# Recognizing an archaeal baseplate protein with a nanobody

How can a binder bury a hydrophobic surface while accommodating the charges around it? This site on an archaeal baseplate protein offers helices rich in aliphatic and aromatic side chains, bordered by acidic and basic groups that are costly to strip of water.

Target sequence: MALPKLNIVKHNLILPSTGKKYIFRPFLVKEEKILMMAMESGEATDMIHALRDIITSCVEGDIKVNDLPMFDIEYIFLQLRSRSIGEKTPITYSLENDNCEKVKGANCSYLVEINLDEVQVEKNKDHKDIIDLTKEIKIKMRYPKIEASAEIIGLDGEKLIDKTFSMIGDCMEYIMEREEMHQTSDYSQKEVDDFLNSLSSPQFREIQKFFDTMPKLRKEVTAKCSECGKENKRVLEGLGDFFV

Starting nanobody: QVQLQESGGGLVQPGGSLRLSCAASGLPISSYNTGWFRQAPGKEREFVAMINFLLGDTDYADSVKGRFTISRDNGKNTVYLQMDSLKPEDTAVYYCAARRYWRWFSTEPEDYRSWGQGTQVTVSS

Predicted starting complex, target first:
């Protein structure tokens, strides 16, 4: 004899990167446990595994989480949170070197309530995934995957530079020479790295624009100090800004 | 968390030069995008210059291109803004700002999380 199964209301989401439709259910206690355990460990790898497991468990169908860009992962999690706990969340913060006009010696404590249903993945109309390096050479870029993005978090100095270049190389899908296509998967890692390292600074800057202009989970807010009413504008980007 | 302290502001005649310094403590400035912003009385804080974490690539507001130069000394954990050919319209409080490596070229004040106190630059005849 099995224990009774509880009915769960399901919801729709549209994946920002592809427009593909999925059906999902809210968090259950088991997903909350996964998330809390990952937060307690403090390891970026554990958090990535938790996000992957939670999305796989809550979203119906064959969603390949490891193939999604971070802005899709963040959007899906935002939708899950909104339907699981509620769409409204308070954000409170203070700024260094910011003196409250009413409470002497204290920084302002800014407060705003965010409606998570109003947060969208921002798209930039100047964004191009095909980069013109010369009149004859173009690169097709793809978005970084969740695992590559996570390997960079917390790195400093030379390790940060090395891993960032590795990620950029992995984002080059193919190189077009006139009309001849070179799939980067047909070349060794060293050959791809050598090509990336051969770029001039202006050419490399065009690749950096791909990352700066790619879609982002973003919300501009105006918060007010609870004491003096002073306003502060802040851009919320990524899960860290919307949640603890 | 990185802490930032500006210095080098002052009074200068039109056509003169100043060098602003932004000393960082806590964490290595080389892991941050670092920028200079300025705010004149009654105006919004506006972008002046930035230097990115990856290769030290720079960007400048159109109003300062060719006159201002941002640079970084990782050994001193300091970012500089060399201001040449100063004009009265450059008069403002100049702020140093930093954001850890999540954007490569950040020109909006709202993108930055760490800010200094600011240093006054006055260009007057």
């Amino acid at each position: 004899m099995a224990l009774p199964k509880l009915n769960i209301v399901k919801h729709n989401l549209i994946l920002p990167s592809t427009g593909k439709k999925y059906i999902f259910r809210p968090f259950l206690v088991k997903e909350e446990k996964i998330l809390m355990m990952a937060m307690e460990s403090g390891e970026a790898t554990d958090m990535i595994h938790a996000l992957r497991d939670i999305i796989t468990s809550c979203v119906e169908g064959d969603i390949k989480v490891n193939d999604l860009p971070m802005f899709d992962i963040e959007y899906i999690f935002l939708q899950l949170r909104s339907r699981s706990i509620g769409e409204k969340t308070p954000i409170t913060y203070s700024l260094e070197n910011d003196n409250c006009e009413k409470v002497k010696g204290a920084n302002c404590s800014y407060l705003v309530e965010i409606n998570l249903d109003e947060v969208q993945v921002e798209k930039n109309k100047d964004h191009k995934d095909i980069i013109d390096l010369t009149k004859e050479i173009k690169i097709k870029m793809r978005y970084p995957k969740i695992e590559a993005s996570a390997e960079i978090i917390g790195l400093d100095g030379e390790k940060l530079i090395d891993k960032t270049f590795s990620m950029i190389g992995d984002c080059m899908e193919y190189i077009m020479e006139r009309e001849e296509m070179h799939q980067t998967s047909d070349y060794s890692q060293k050959e791809v790295d050598d090509f990336l390292n051969s770029l001039s600074s202006p050419q490399f800057r065009e690749i950096q624009k791909f990352f700066d202009t790619m879609p982002k989970l973003r919300k501009e807010v105006t918060a007010k100090c609870s004491e003096c009413g002073k306003e502060n504008k802040r851009v919320l980007e990524g899960l860290g800004d919307f949640f603890v | 968390q990185v802490q930032l302290q500006e210095s080098g502001g002052g009074l200068v005649q039109p056509g003169g030069s100043l060098r602003l310094s932004c000393a960082a403590s806590g964490l290595p400035i080389s892991s941050y995008n670092t920028g200079w912003f300025r705010q004149a009385p009654g105006k919004e804080r506006e972008f002046v210059a930035m230097i990115n974490f990856l290769l030290g690539d720079t960007d400048y507001a159109d109003s300062v291109k060719g006159r201002f130069t941002i640079s970084r000394d990782n050994g001193k954990n300091t970012v500089y803004l060399q201001m040449d050919s100063l004009k009265p319209e450059d008069t403002a409080v100049y702020y140093c700002a930093a954001r850890r490596y999540w954007r490569w070229f950040s020109t909006e004040p709202e993108d930055y999380r760490s800010w200094g106190q600011g240093t006054q630059v006055t260009v007057s005849s």

Every structure and outcome here is computed, and none rests on a binding measurement. Residues are numbered sequentially along each chain, not by an antibody scheme. All mutations are in the nanobody, and each variant is built on the running best and compared with it.

## The helical face and its polar borders

Phe53 to His with Phe105 to Gln comes out far behind the starting design in the prediction. Phe53 in CDR2 originally rests on target Leu160, while Phe105 in CDR3 lies against target Arg205 and Gln208. Polar replacements may cover these surfaces poorly, but the variant has no reliable pose to confirm this.

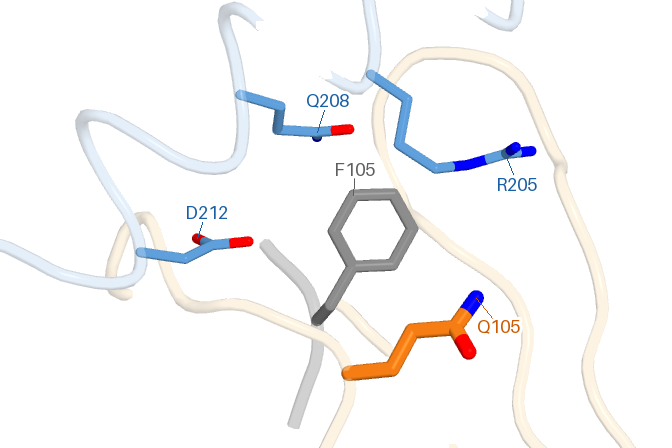
Phe105 to Gln beside target Arg205, Gln208 and Asp212, with the old side chain gray, the new one orange and target residues blue. Each close-up shows one of several predicted models, with close polar atoms joined by dashes; some don't hold up in repeat predictions, and the text doesn't count them.

Combining Arg100 to Val, Phe105 to Ile and Arg113 to Lys is expected to reduce affinity greatly. The nanobody's Arg100 and Arg113 pair with target Asp156 and Asp241 respectively, and hydrogen-bond to the target backbone. The new contacts are uncertain, but valine's side chain can do neither job, and lysine keeps the charge without arginine's hydrogen-bonding geometry.

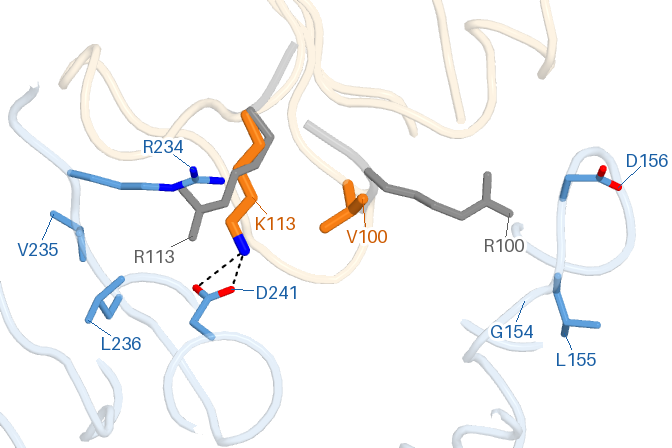
Arg113 to Lys and Arg100 to Val, with target Leu155, Asp156, Arg234, Val235 and Asp241.

Leu54 to Val, Asp111 to Ala and Arg113 to Leu are together predicted to destabilize the complex severely. No dependable pose emerges. Plausibly, valine falls short of Leu54's pocket among target Ile161, Thr164, Phe165 and Phe204, while the other mutations forfeit salt bridges to target Arg218 and Asp241.

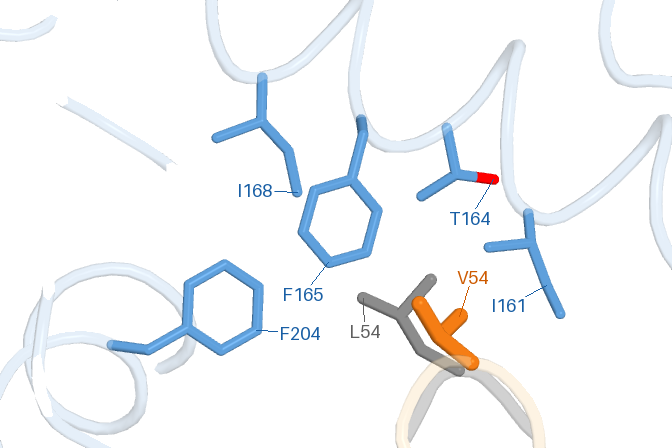
Leu54 to Val among target Ile161, Thr164, Phe165 and Phe204.

With Leu55 to Ala and Arg100 to Phe, the design falls far behind in the prediction. Its placement is unresolved, but alanine probably cannot cover target Phe165 and Phe204 as leucine does, and phenylalanine has no charge to offer target Asp156.

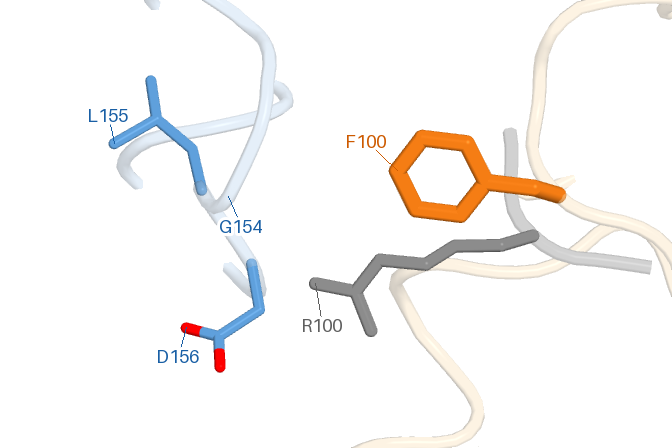
Arg100 to Phe beside target Gly154, Leu155 and Asp156.

Trp104 to Tyr with Phe105 to Asn is expected to reduce affinity sharply. The original indole sits among target Thr164, Ile168, Gln208 and Phe211. Making both nanobody positions smaller and more polar may hinder their burial, although the resulting geometry is too uncertain to interpret.

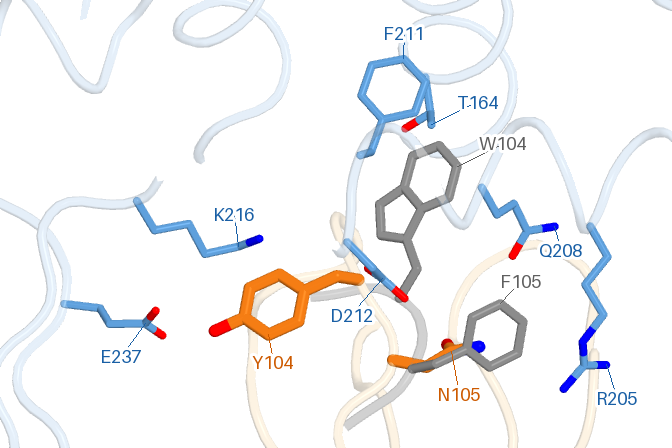
Trp104 to Tyr and Phe105 to Asn, overlaid on the earlier design's pose, near target Thr164, Arg205, Gln208, Phe211 and Asp212.

Thr58 to Glu, Tyr101 to Ile and Phe105 to Tyr leave predicted affinity about the same and are not kept. Position 58 loses its backbone hydrogen bond to target Arg205. Ile101 gives up target Ile152, Ile153 and Leu155 but touches Leu160 and Thr164, while Tyr105 retains only its backbone bond to target Asp212. New contacts, including a salt bridge from nanobody Arg99 to target Glu237, may compensate.

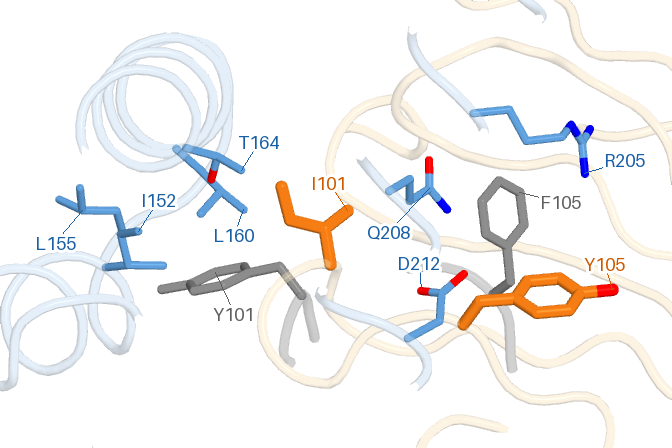
Tyr101 to Ile and Phe105 to Tyr, with target Ile152, Leu160, Thr164, Arg205 and Asp212.

Pairing Leu54 to Ala with Arg100 to Tyr is predicted to destabilize the complex greatly, so the starting design remains the running best. Without a trustworthy pose, the likely costs are an underfilled pocket beside target Phe165 and the lost charge pairing with target Asp156.

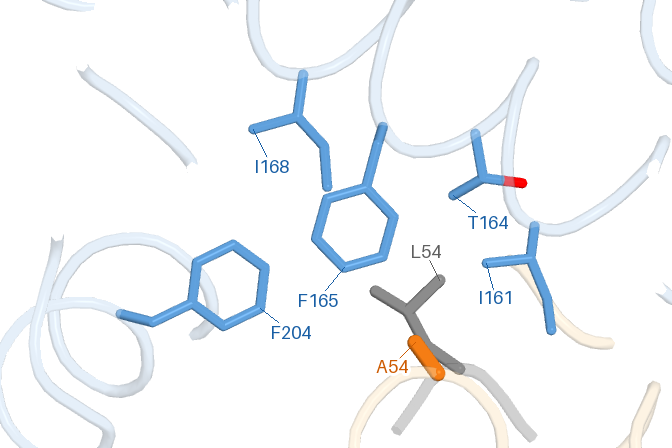
Leu54 to Ala among target Ile161, Thr164, Phe165 and Phe204.

## Around the target's phenylalanines

Leu55 to Ile with Trp104 to Phe comes out far ahead in the prediction and becomes the running best. Ile55 still covers target Phe165 and Phe204. Phe104 loses target Ile168, keeps Thr164, Gln208 and Phe211, and now packs against Asp212 while preserving the backbone bond to it. A compact nonpolar ring may fit better here, though neither mutation is tested alone.

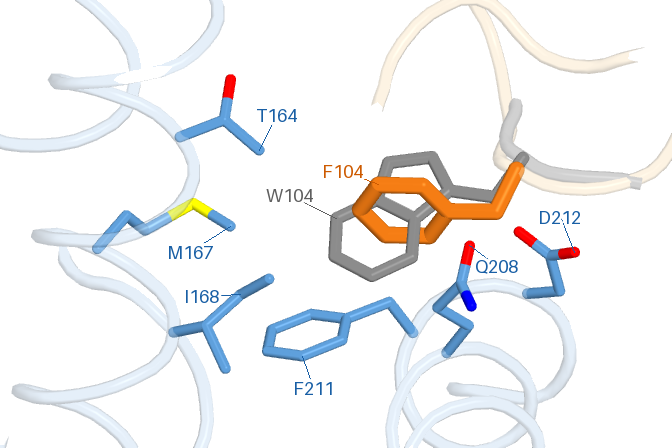
Trp104 to Phe among target Thr164, Ile168, Gln208, Phe211 and Asp212.

Phe53 to Trp with the reversal Phe104 to Trp is expected to reduce affinity steeply. The variant cannot be placed with confidence. Since the starting design accommodates Trp104, crowding where Phe53 meets target Leu160 and Thr164 may contribute.

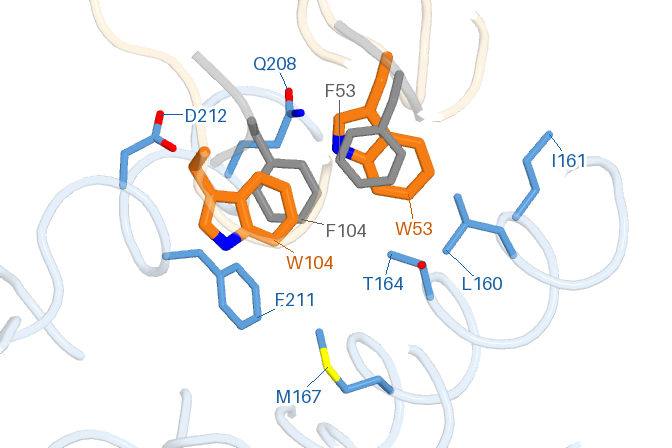
Phe104 to Trp and Phe53 to Trp, with target Leu160, Thr164, Gln208 and Phe211.

## The charged rim

Asn52 to Glu and Glu110 to Ala are predicted to stabilize the complex, and both are carried forward. Glu52 keeps the hydrogen bond to target Gln208, while nanobody Asp57 switches from that residue to a salt bridge with target Arg205. Ala110 makes less contact than glutamate but still touches target Arg234. The benefit may come from the new ion pair or from having less charge to desolvate at 110.

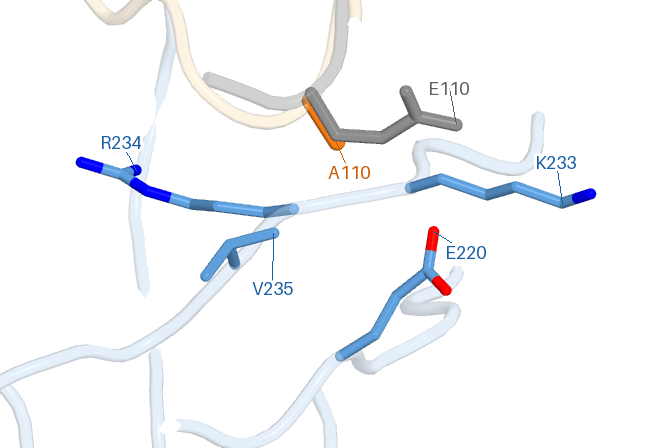
Glu110 to Ala near target Glu220, Lys233, Arg234 and Val235.

Ile55 to Arg with Arg103 to Asp comes out about level in the prediction and is set aside. Arg55 preserves packing on target Phe165 and Phe204 and adds hydrogen bonds to Ser201 and Gln208. Asp103 turns repulsion from target Lys216 into a salt bridge but approaches target Asp212, which may cancel the gain.

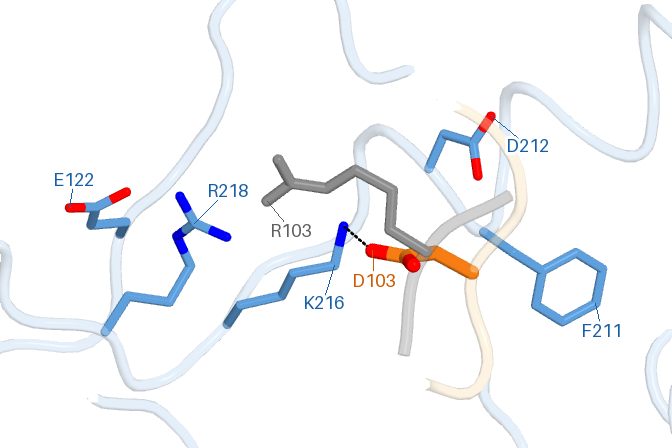
Arg103 to Asp near target Asp212, Lys216 and Arg218.

Ile29 to Val, Arg103 to Thr and Asp111 to Glu are jointly expected to enhance affinity, giving a new running best. Neutral Thr103 removes the like charge near target Lys216 and rests on target Phe211. Glu111 keeps the salt bridge to target Arg218 and reaches Val235, although it nears the target's acidic Glu237, now paired with nanobody Arg99. Position 29 makes no lasting contact before or after. Better charge balance and packing plausibly share the credit.

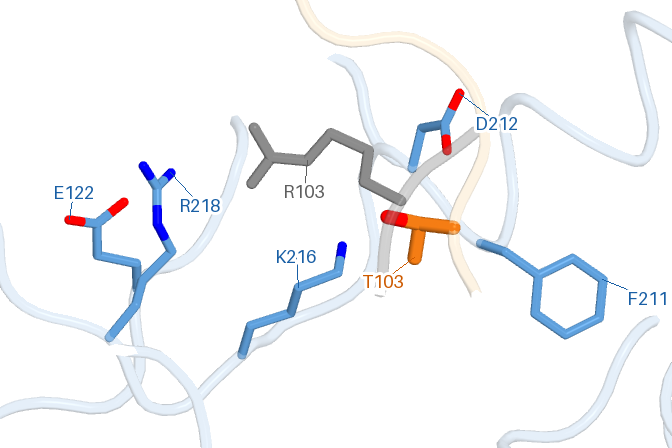
Arg103 to Thr near target Phe211, Asp212 and Lys216.

## CDR2 and CDR3 across the site

Tyr101 to Arg with Phe105 to Met comes out behind in the prediction. Tyr101 by now lies against target Glu237, and Arg101 forms a salt bridge there as nanobody Arg99 loses its own. Met105 keeps target Arg205 and Asp212 but loses Gln208. The variant seems to trade ion pairs while surrendering ring packing.

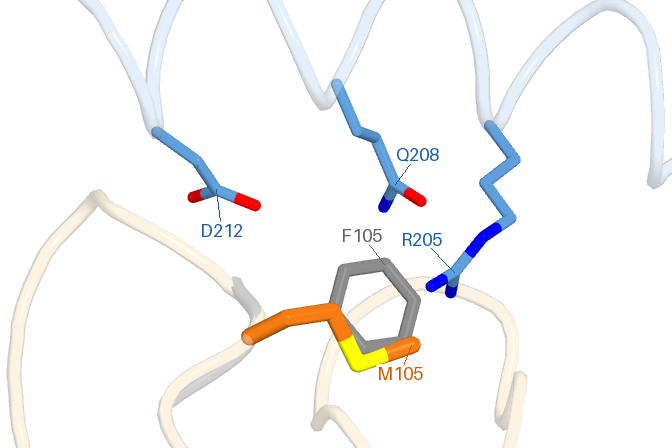
Phe105 to Met beside target Arg205, Gln208 and Asp212.

Together, Ile55 to Met, Arg100 to Val and Thr103 to Met are predicted to destabilize the complex. Met55 retains isoleucine's partners, but Val100 loses the hydrogen bonds to the backbone of target Ile153 and Leu155, and Met103 shifts from target Phe211 to Lys216. Nanobody Phe53 and Phe104 also lose target Thr164, suggesting a wider loosening.

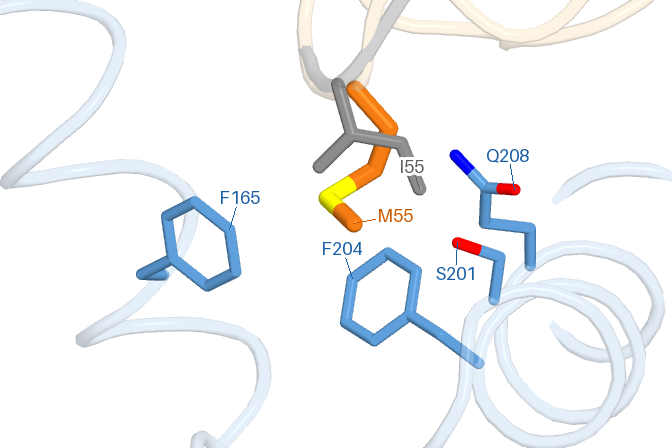
Ile55 to Met near target Phe165, Ser201, Phe204 and Gln208.

A variant carrying Phe53 to Pro, Tyr101 to Gly and Arg113 to Asn is expected to reduce affinity. Pro53 only grazes target Ile161, and Gly101 has no stable partner. Asn113 brushes target Leu95 and Arg234, without arginine's bonds to Val235 and Asp241. These shorter residues probably lack the necessary reach.

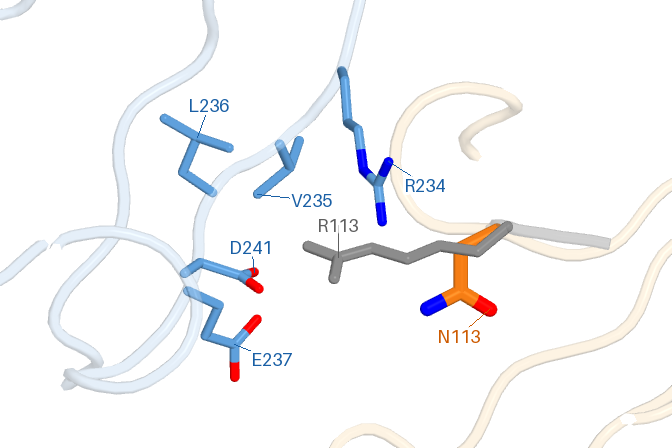
Arg113 to Asn near target Arg234, Val235 and Asp241.

After Ile55 to Leu and Tyr101 to Gly, predicted affinity is essentially unchanged, and the running best stays. Leu55 covers the same target phenylalanines, while Gly101 abandons target Glu237. This suggests that Tyr101 is dispensable and that the preceding loss owes more to positions 53 or 113.

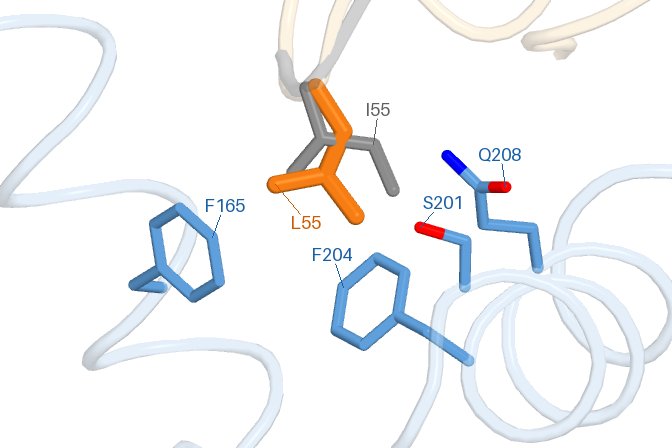
Ile55 to Leu beside target Phe165 and Phe204.

## The interface as a whole

The best design overall comes out far ahead of the start in the prediction. It carries Ile29 to Val, Asn52 to Glu, Leu55 to Ile, Arg103 to Thr, Trp104 to Phe, Glu110 to Ala and Asp111 to Glu.

Final nanobody: QVQLQESGGGLVQPGGSLRLSCAASGLPVSSYNTGWFRQAPGKEREFVAMIEFLIGDTDYADSVKGRFTISRDNGKNTVYLQMDSLKPEDTAVYYCAARRYWTFFSTEPAEYRSWGQGTQVTVSS

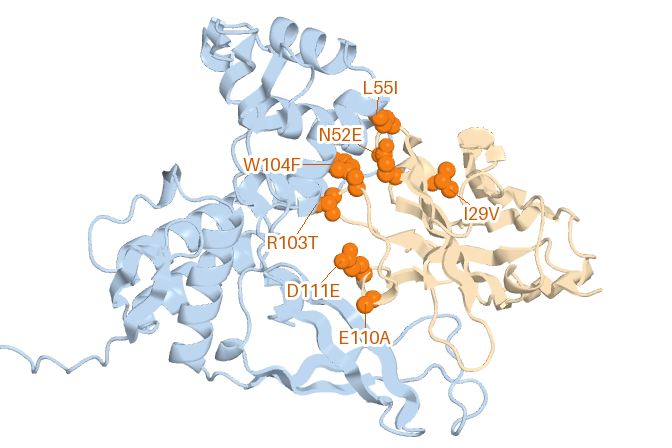
The final complex, with the target pale blue, the nanobody pale orange and side chains that differ from the start as orange spheres.

Because the mutations come in groups, preferences at single positions are inferences. On the target's helices, the predictions favor closely fitted hydrophobic side chains: the nanobody's Phe53, Leu54, Ile55 and Phe104, with an aromatic ring at 105 and the unvaried Trp102 alongside. Position 55 also appears to accept leucine or arginine, and 101 seems permissive.

Around this core, they favor nanobody Arg100 for bonding to the target backbone and Arg113 for reaching target Asp241. Acidic residues suit 57 and 59 opposite target Arg205, and 111 opposite target Arg218, with a hydrogen-bonding side chain at 52 for target Gln208. Small neutral residues suit 103 and 110, where target charges are mixed.

The predictions disfavor combinations that shorten Leu54, replace Phe53, put a polar amide at 105, or remove Arg100 or Arg113. An added salt bridge appears to offer little when it displaces another or brings like charges together.